# A nanobody against a clostridial acyl carrier protein

The binder covered a mostly helical surface of an acyl carrier protein from Clostridia, where acidic side chains lay beside exposed aliphatic and aromatic ones. All structures and outcomes here were computed, not measured in an assay.

Target sequence: MMFEKIVDKLSEYLKVDKSAITMDTNIRTDLGADSLTVVELLFALEQEYGITIPDDVVESLETVGSLVEYLEKVVK

Starting nanobody (VHH): EVQLVESGGGLVQAGGSLRLSCAASGFTVERALTYWYRQAPGKEREWVAAITRPGITQYADSVKGRFTISRDNSKNTVYLQMNSLKPEDTAVYYCNVLTLDPDGNILSYWGQGTQVTVSS

Computed backbone of the complex, before any changes:
Amino acid sequence: MMFEKIVDKLSEYLKVDKSAITMDTNIRTDLGADSLTVVELLFALEQEYGITIPDDVVESLETVGSLVEYLEKVVK
Amino acid sequence: EVQLVESGGGLVQAGGSLRLSCAASGFTVERALTYWYRQAPGKEREWVAAITRPGITQYADSVKGRFTISRDNSKNTVYLQMNSLKPEDTAVYYCNVLTLDPDGNILSYWGQGTQVTVSS
């Protein structure tokens, strides 16, 4: 459920094929997101779920799976 | 030199409309993420709207359906169209722009703000 929502956002913001995205997909290196795209994506998620993602979480964020796991932990 | 100049604020009656402008120089708005924020007296600054580099827009719940953010790349300007204004929209409105430097680091710029006052 969270995975599907994140994949939808990634497809919208990066124009990538949803079917190619897995939990192991690296957001920066596999999908080509630059730092500003990451900010755009995370801001959208923060506003949608009413949360604030700490800078240390943002800096450690590598894969789609790590983002899914974080959001499942902080969003009900 | 990067400059952001907000304009278009003023006094308007409830139910009225204003269009704010954020005119940029020193970078291109097409390559930037632009936010509008507002700050009412005695309150924390709050996010209002965003437009991304590919043109995806987002709005705070309090303004959805009433405000529209847009961008005119030929004028290097971002707009906030504010319709159906309420006294609660009274605030100083700021544009905030995020860009990348050549090394891929994020640079953030703020305008000086423009006052919007909505009377009942």

Numbering ran sequentially along each chain, without an antibody scheme. Initially, binder Arg53 in CDR2 formed salt bridges with target Asp34 and Glu40, a hydrogen bond to Thr37 and a backbone hydrogen bond to Glu40. CDR3 covered target Asp34, Ser35, Leu36 and Val39, while binder Tyr35 and Trp47 met target Phe43. Each mutant was made from, and compared with, the best design so far, called the parent sequence.

## CDR contacts from target Tyr13 to Glu40

With T52V/L100W applied, predicted binding was greatly reduced. Binder Thr52 had rested on target Glu40, and binder Leu100 on target Asp34 and Leu36. The mutant could not be placed reliably, so contacts could not explain the loss.

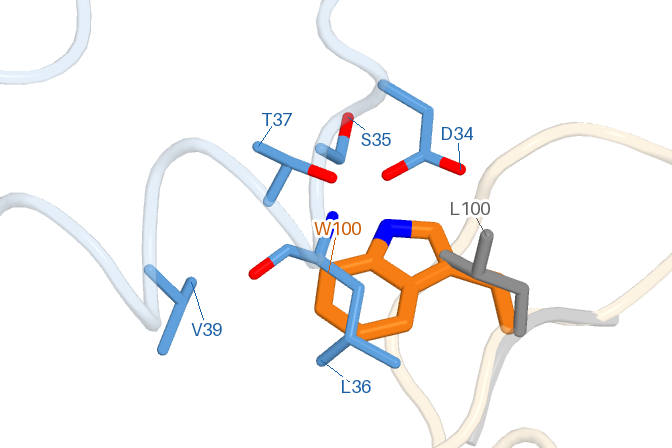
L100W laid onto the parent's pose near target Asp34 and Leu36, with the old side chain gray, the new one orange and target residues blue. Each close-up shows one of several predicted models, with close polar atoms joined by dashes; the text counts only contacts that most of the models share.

For L33R in CDR1, the direction of predicted binding was downward. Leucine had touched target Leu36 and Glu40, whereas arginine touched Glu40 and Phe43. It formed no salt bridge, so it probably gave up a hydrophobic contact for little return.

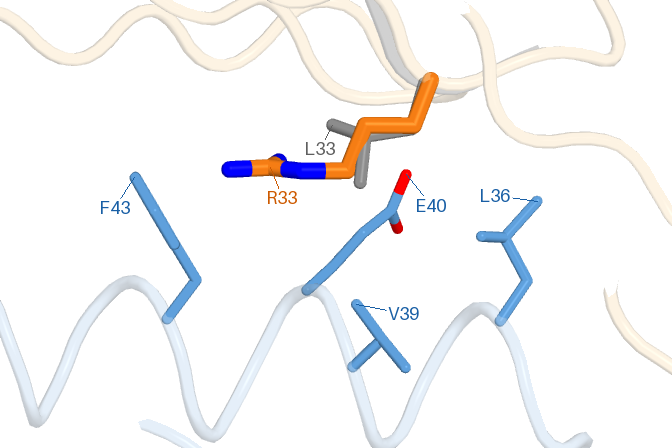
L33R beside target Leu36, Glu40 and Phe43.

Looking at I56D in CDR2, the computed binding verdict was unfavorable. Isoleucine had lain against target Glu12 and Tyr13, but aspartate held no lasting contact. A short carboxylate presumably suited neither the aromatic ring nor its acidic neighbor.

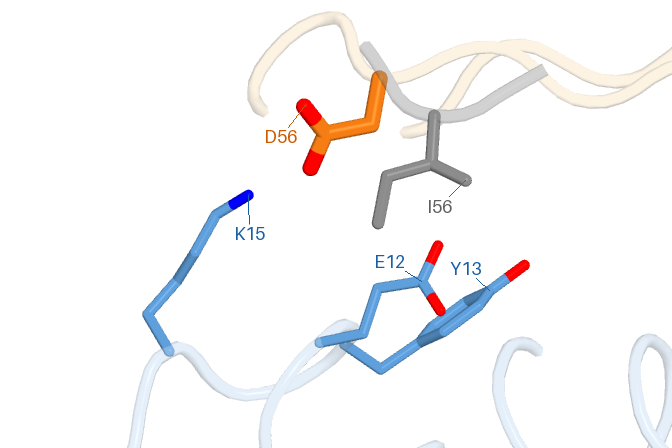
I56D near target Glu12 and Tyr13.

The T52E/P54I mutant showed a gain in predicted binding and became the parent sequence. Binder Glu52 kept threonine's contact with target Glu40 and added packing and a hydrogen bond to target Tyr13. Binder Ile54 also met that tyrosine, where proline had only grazed target Glu40. Meanwhile, binder Gln58 lost its hydrogen bond to target Tyr13 and reached Phe43. Fuller engagement of the tyrosine plausibly helped, though neither substitution could be credited alone.

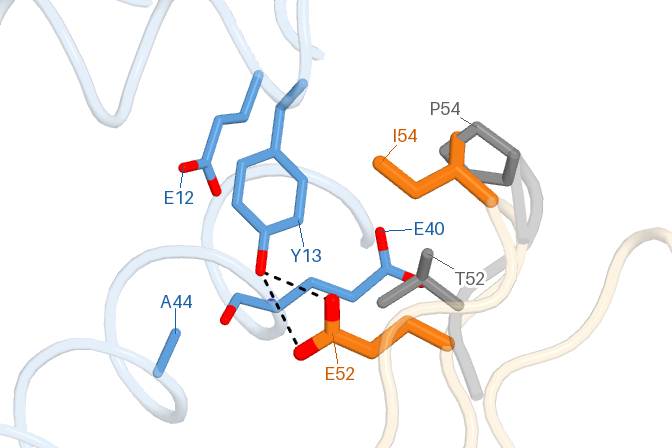
T52E/P54I with target Tyr13 and Glu40.

## Around target Asp34, Leu36 and Glu40

Following R53L/I106Y, the modelled complex was far less stable. Leucine could not supply the salt bridges of binder Arg53, and tyrosine enlarged a CDR3 side chain that had touched target Ser35 and Leu36. No reliable pose emerged, leaving the cause uncertain.

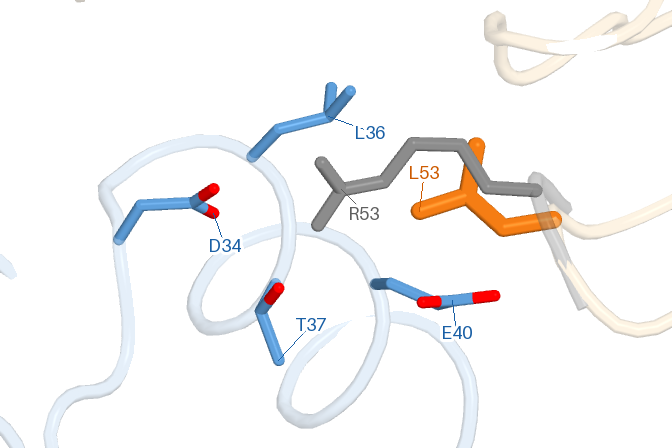
R53L with target Asp34, Thr37 and Glu40.

In predicted binding, the T99I mutant was improved, and it was carried forward. Both side chains at this CDR3 position only brushed target Leu36, so the contacts did not explain the gain.

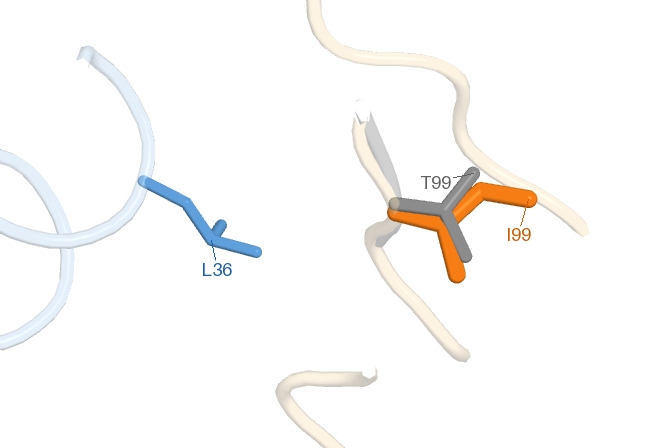
T99I near target Leu36.

With E52I/R53V applied, binding was expected to fall sharply. Binder Ile52 still touched target Tyr13 and Glu40, but without the hydrogen bond. Binder Val53 retained only the backbone hydrogen bond to target Glu40. Packing also shifted elsewhere, with binder Leu98 and Ile106 leaving target Leu36. The lost polar interactions were a likely cause.

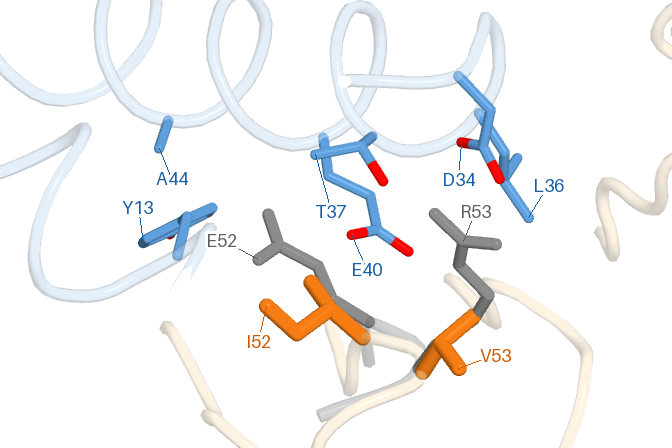
E52I/R53V among target Tyr13, Asp34, Thr37 and Glu40.

For R53H alone, predicted binding went steeply downward. Histidine still touched target Leu36 and hydrogen-bonded to Glu40, but the salt bridges and the bond to Thr37 vanished, as did binder Leu98's contact with target Leu36. This acidic site apparently needed arginine's reach and charge, which the shorter, mostly neutral histidine lacked.

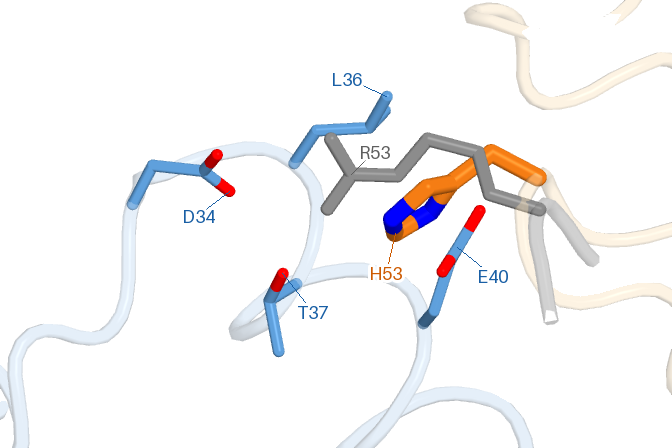
R53H facing target Asp34, Thr37 and Glu40.

## CDR3 over target Ser35 and Leu36

On L98I/L100W, the computed binding verdict was strongly unfavorable. Binder Ile98 preserved the contact with target Leu36, and binder Trp100 added target Ser35 to Asp34 and Leu36. Binder Ile106, however, lost target Leu36, suggesting that the new shapes disturbed the loop's fit.

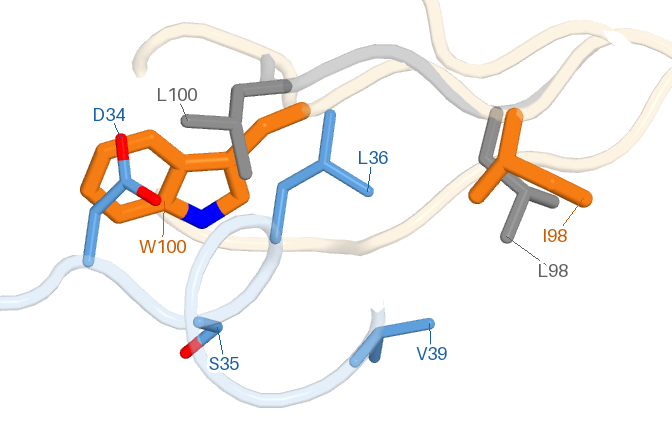
L98I/L100W over target Asp34, Ser35 and Leu36.

The E52I/L98K mutant showed a loss in predicted binding relative to the parent sequence. Binder position 52 again lost its hydrogen bond to target Tyr13, and binder Lys98 merely skimmed target Leu36 and Val39, where leucine had sat against Leu36. Either the missing bond or a charge beside hydrophobic residues could have been responsible.

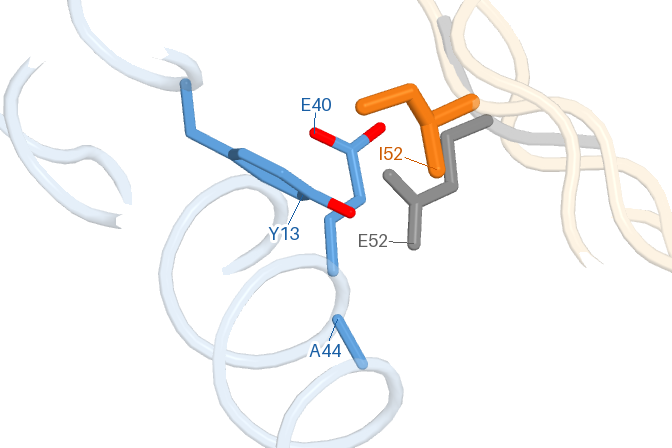
E52I beside target Tyr13 and Glu40.

Following L100W alone, the modelled complex was less stable. Tryptophan kept leucine's contacts with target Asp34 and Leu36 and added Ser35, so wider coverage did not mean a better fit. The loss was milder than with L98I/L100W, implying that L98I had added a cost in that pair.

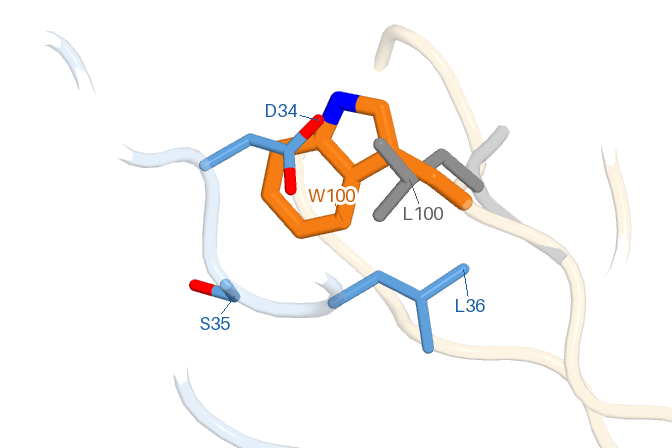
L100W against target Asp34, Ser35 and Leu36.

In predicted binding, the I106L mutant was essentially unchanged, and it was not retained. Both isomers touched target Ser35 and Leu36, so this position seemed tolerant of either branching pattern.

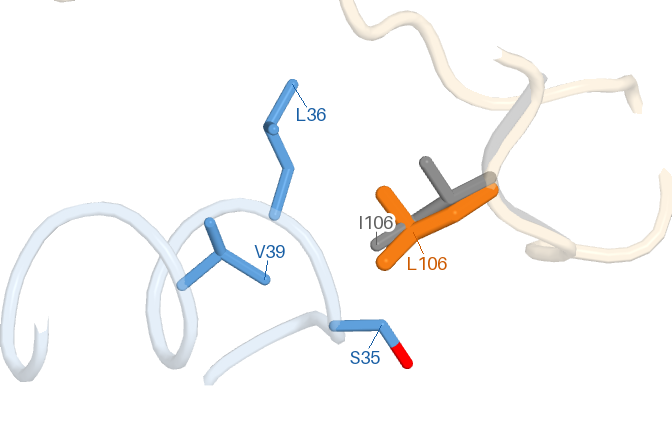
I106L near target Ser35, Leu36 and Val39.

## From target Tyr13 to the Phe43 helix

With I54Y applied, predicted binding was greatly reduced. Isoleucine had nestled against target Tyr13, which the new ring hardly touched. Contacts gained by binder Ile56 and Ile106, with target Glu12 and Val39 respectively, did not compensate. A compact aliphatic side chain probably fitted better here.

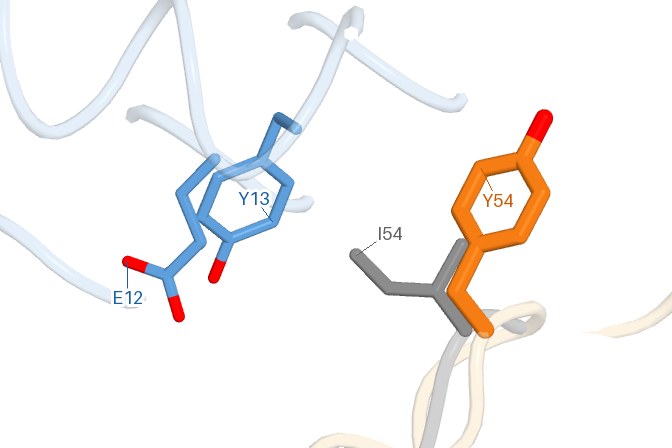
I54Y beside target Glu12 and Tyr13.

For A50M in CDR2, the direction of computed binding was sharply downward. Methionine pressed on target Phe43, which alanine had only grazed, but binder Gln58 lost its contact with that ring. The longer side chain may have crowded a site already served by binder Tyr35 and Trp47.

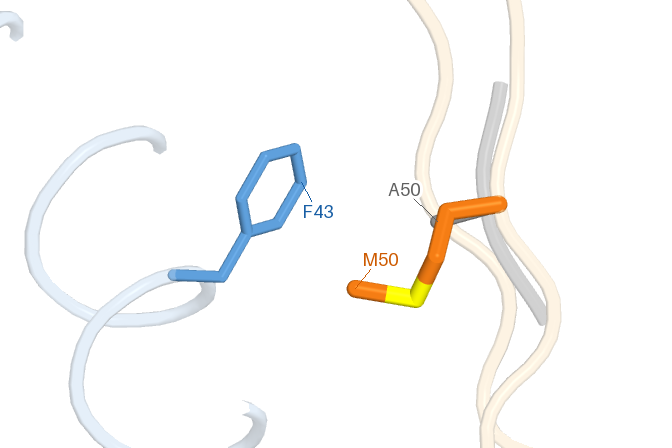
A50M next to target Phe43.

Looking at E52T/I99T, which restored both starting threonines, the predicted binding verdict was unfavorable. Binder Thr52 kept target Glu40 but lost both packing and hydrogen bonding to Tyr13, while binder position 99 stayed marginal to target Leu36. This agreed with the earlier gains without separating the two substitutions.

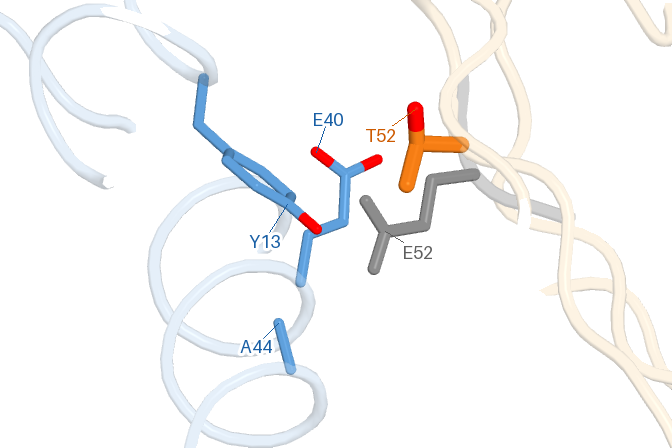
E52T with target Tyr13 and Glu40.

The Q58F mutant showed a gain in predicted binding and became the parent sequence. Phenylalanine kept glutamine's contacts with target Phe43 and Ala44 and extended to Gln47. A broad nonpolar ring plausibly complemented this largely hydrophobic helix face better than an amide did.

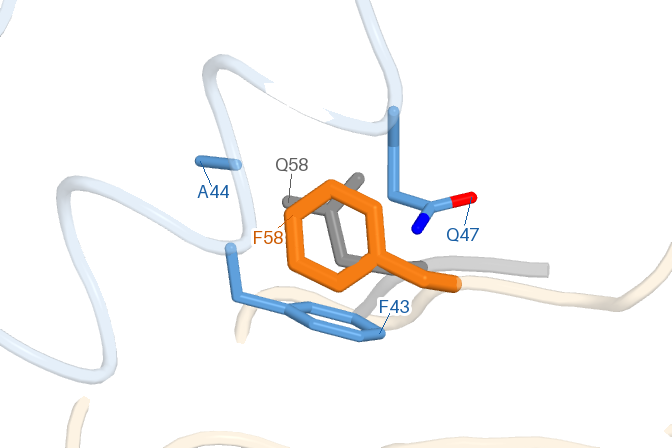
Q58F against target Phe43, Ala44 and Gln47.

## CDR2 and CDR3 together

Following F58S/L98E, the modelled complex was less stable. Binder Ser58 scarcely reached target Phe43 and Gln47 and no longer met Ala44. Binder Glu98 traded leucine's packing against target Leu36 for glancing contacts with Leu36 and Val39. Both substitutions removed nonpolar surface, and either could have mattered.

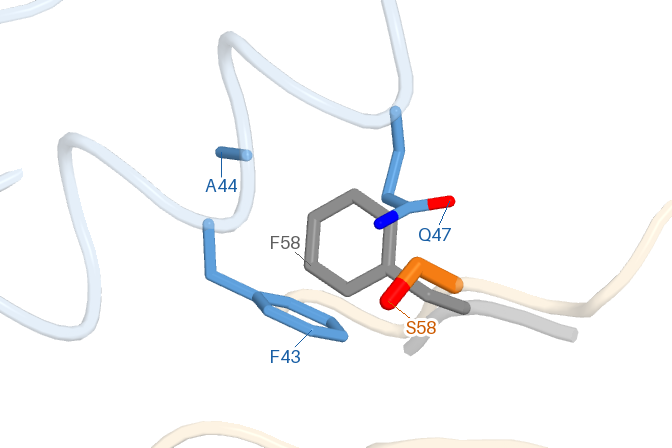
F58S near target Phe43, Ala44 and Gln47.

In predicted binding, the E52Y/L100F mutant was severely impaired, and its pose changed. Binder position 52 moved from target Tyr13 and Glu40 to Val39, Phe43 and Glu46, hydrogen-bonding to the last. Binder position 100 moved from target Asp34 and Leu36 to Phe43, Ala44 and Gln47. The original arrangement perhaps could not accommodate one or both rings.

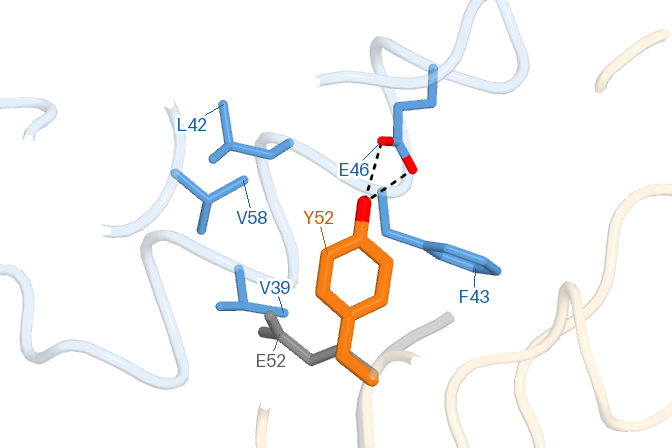
E52Y near target Val39, Phe43 and Glu46, with the old binder laid onto the new pose.

With I56V/G104L applied, predicted binding was roughly maintained, and the parent sequence stayed. Binder Val56 only brushed target Glu12 and Tyr13, where isoleucine had leaned on Tyr13. Binder Leu104, like glycine, hardly met target Ser35. The lighter contact seemed tolerable, although the two effects might have offset each other.

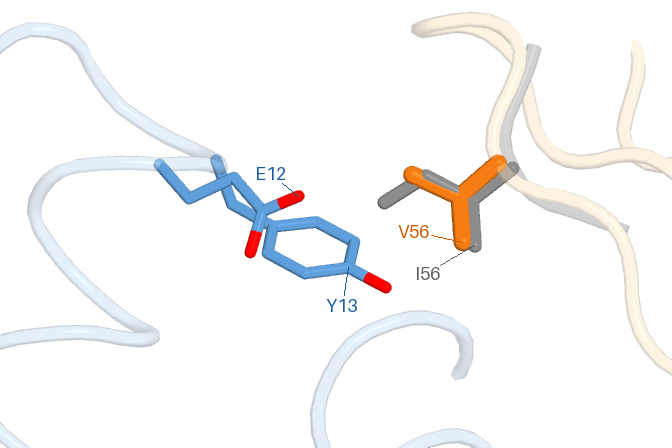
I56V beside target Glu12 and Tyr13.

## The whole interface

The best design carried T52E/P54I/Q58F/T99I. Its predicted binding was far better than that of the start, and its interface was modelled with confidence.

Final sequence: EVQLVESGGGLVQAGGSLRLSCAASGFTVERALTYWYRQAPGKEREWVAAIERIGITFYADSVKGRFTISRDNSKNTVYLQMNSLKPEDTAVYYCNVLILDPDGNILSYWGQGTQVTVSS

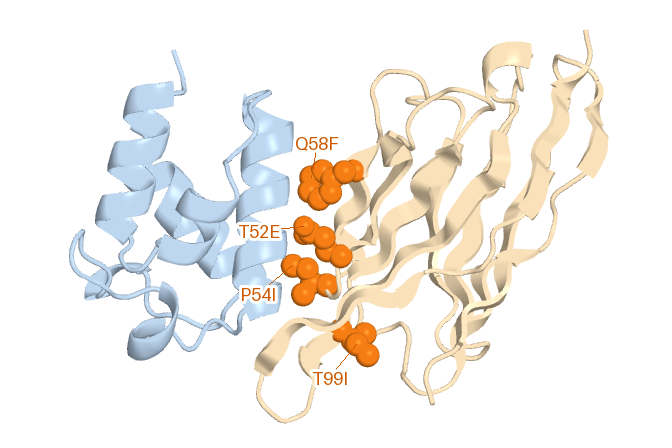
The final complex, with the target pale blue, the binder pale orange and side chains that differ from the start as orange spheres.

The predictions favored a long, positive side chain amid closely fitted hydrophobic ones. Binder Arg53 bridged target Asp34 and Glu40, and every mutant lacking it fared far worse. Target Tyr13 was best served by a hydrogen-bonding partner and an aliphatic neighbor, binder Glu52 and Ile54. Target Phe43 suited aromatic binder residues Tyr35, Trp47 and Phe58, with a small Ala50 alongside. Target Leu36 suited binder leucines at 33, 98 and 100, with isoleucine or leucine at 106. Binder Ile99 was also preferred, for no reason evident in its contacts.

The predictions disfavored extra bulk at binder positions 50, 54 and 100, and charged replacements at 33 and 56. Charge at binder position 98 also looked unhelpful, though it was only tried alongside other substitutions.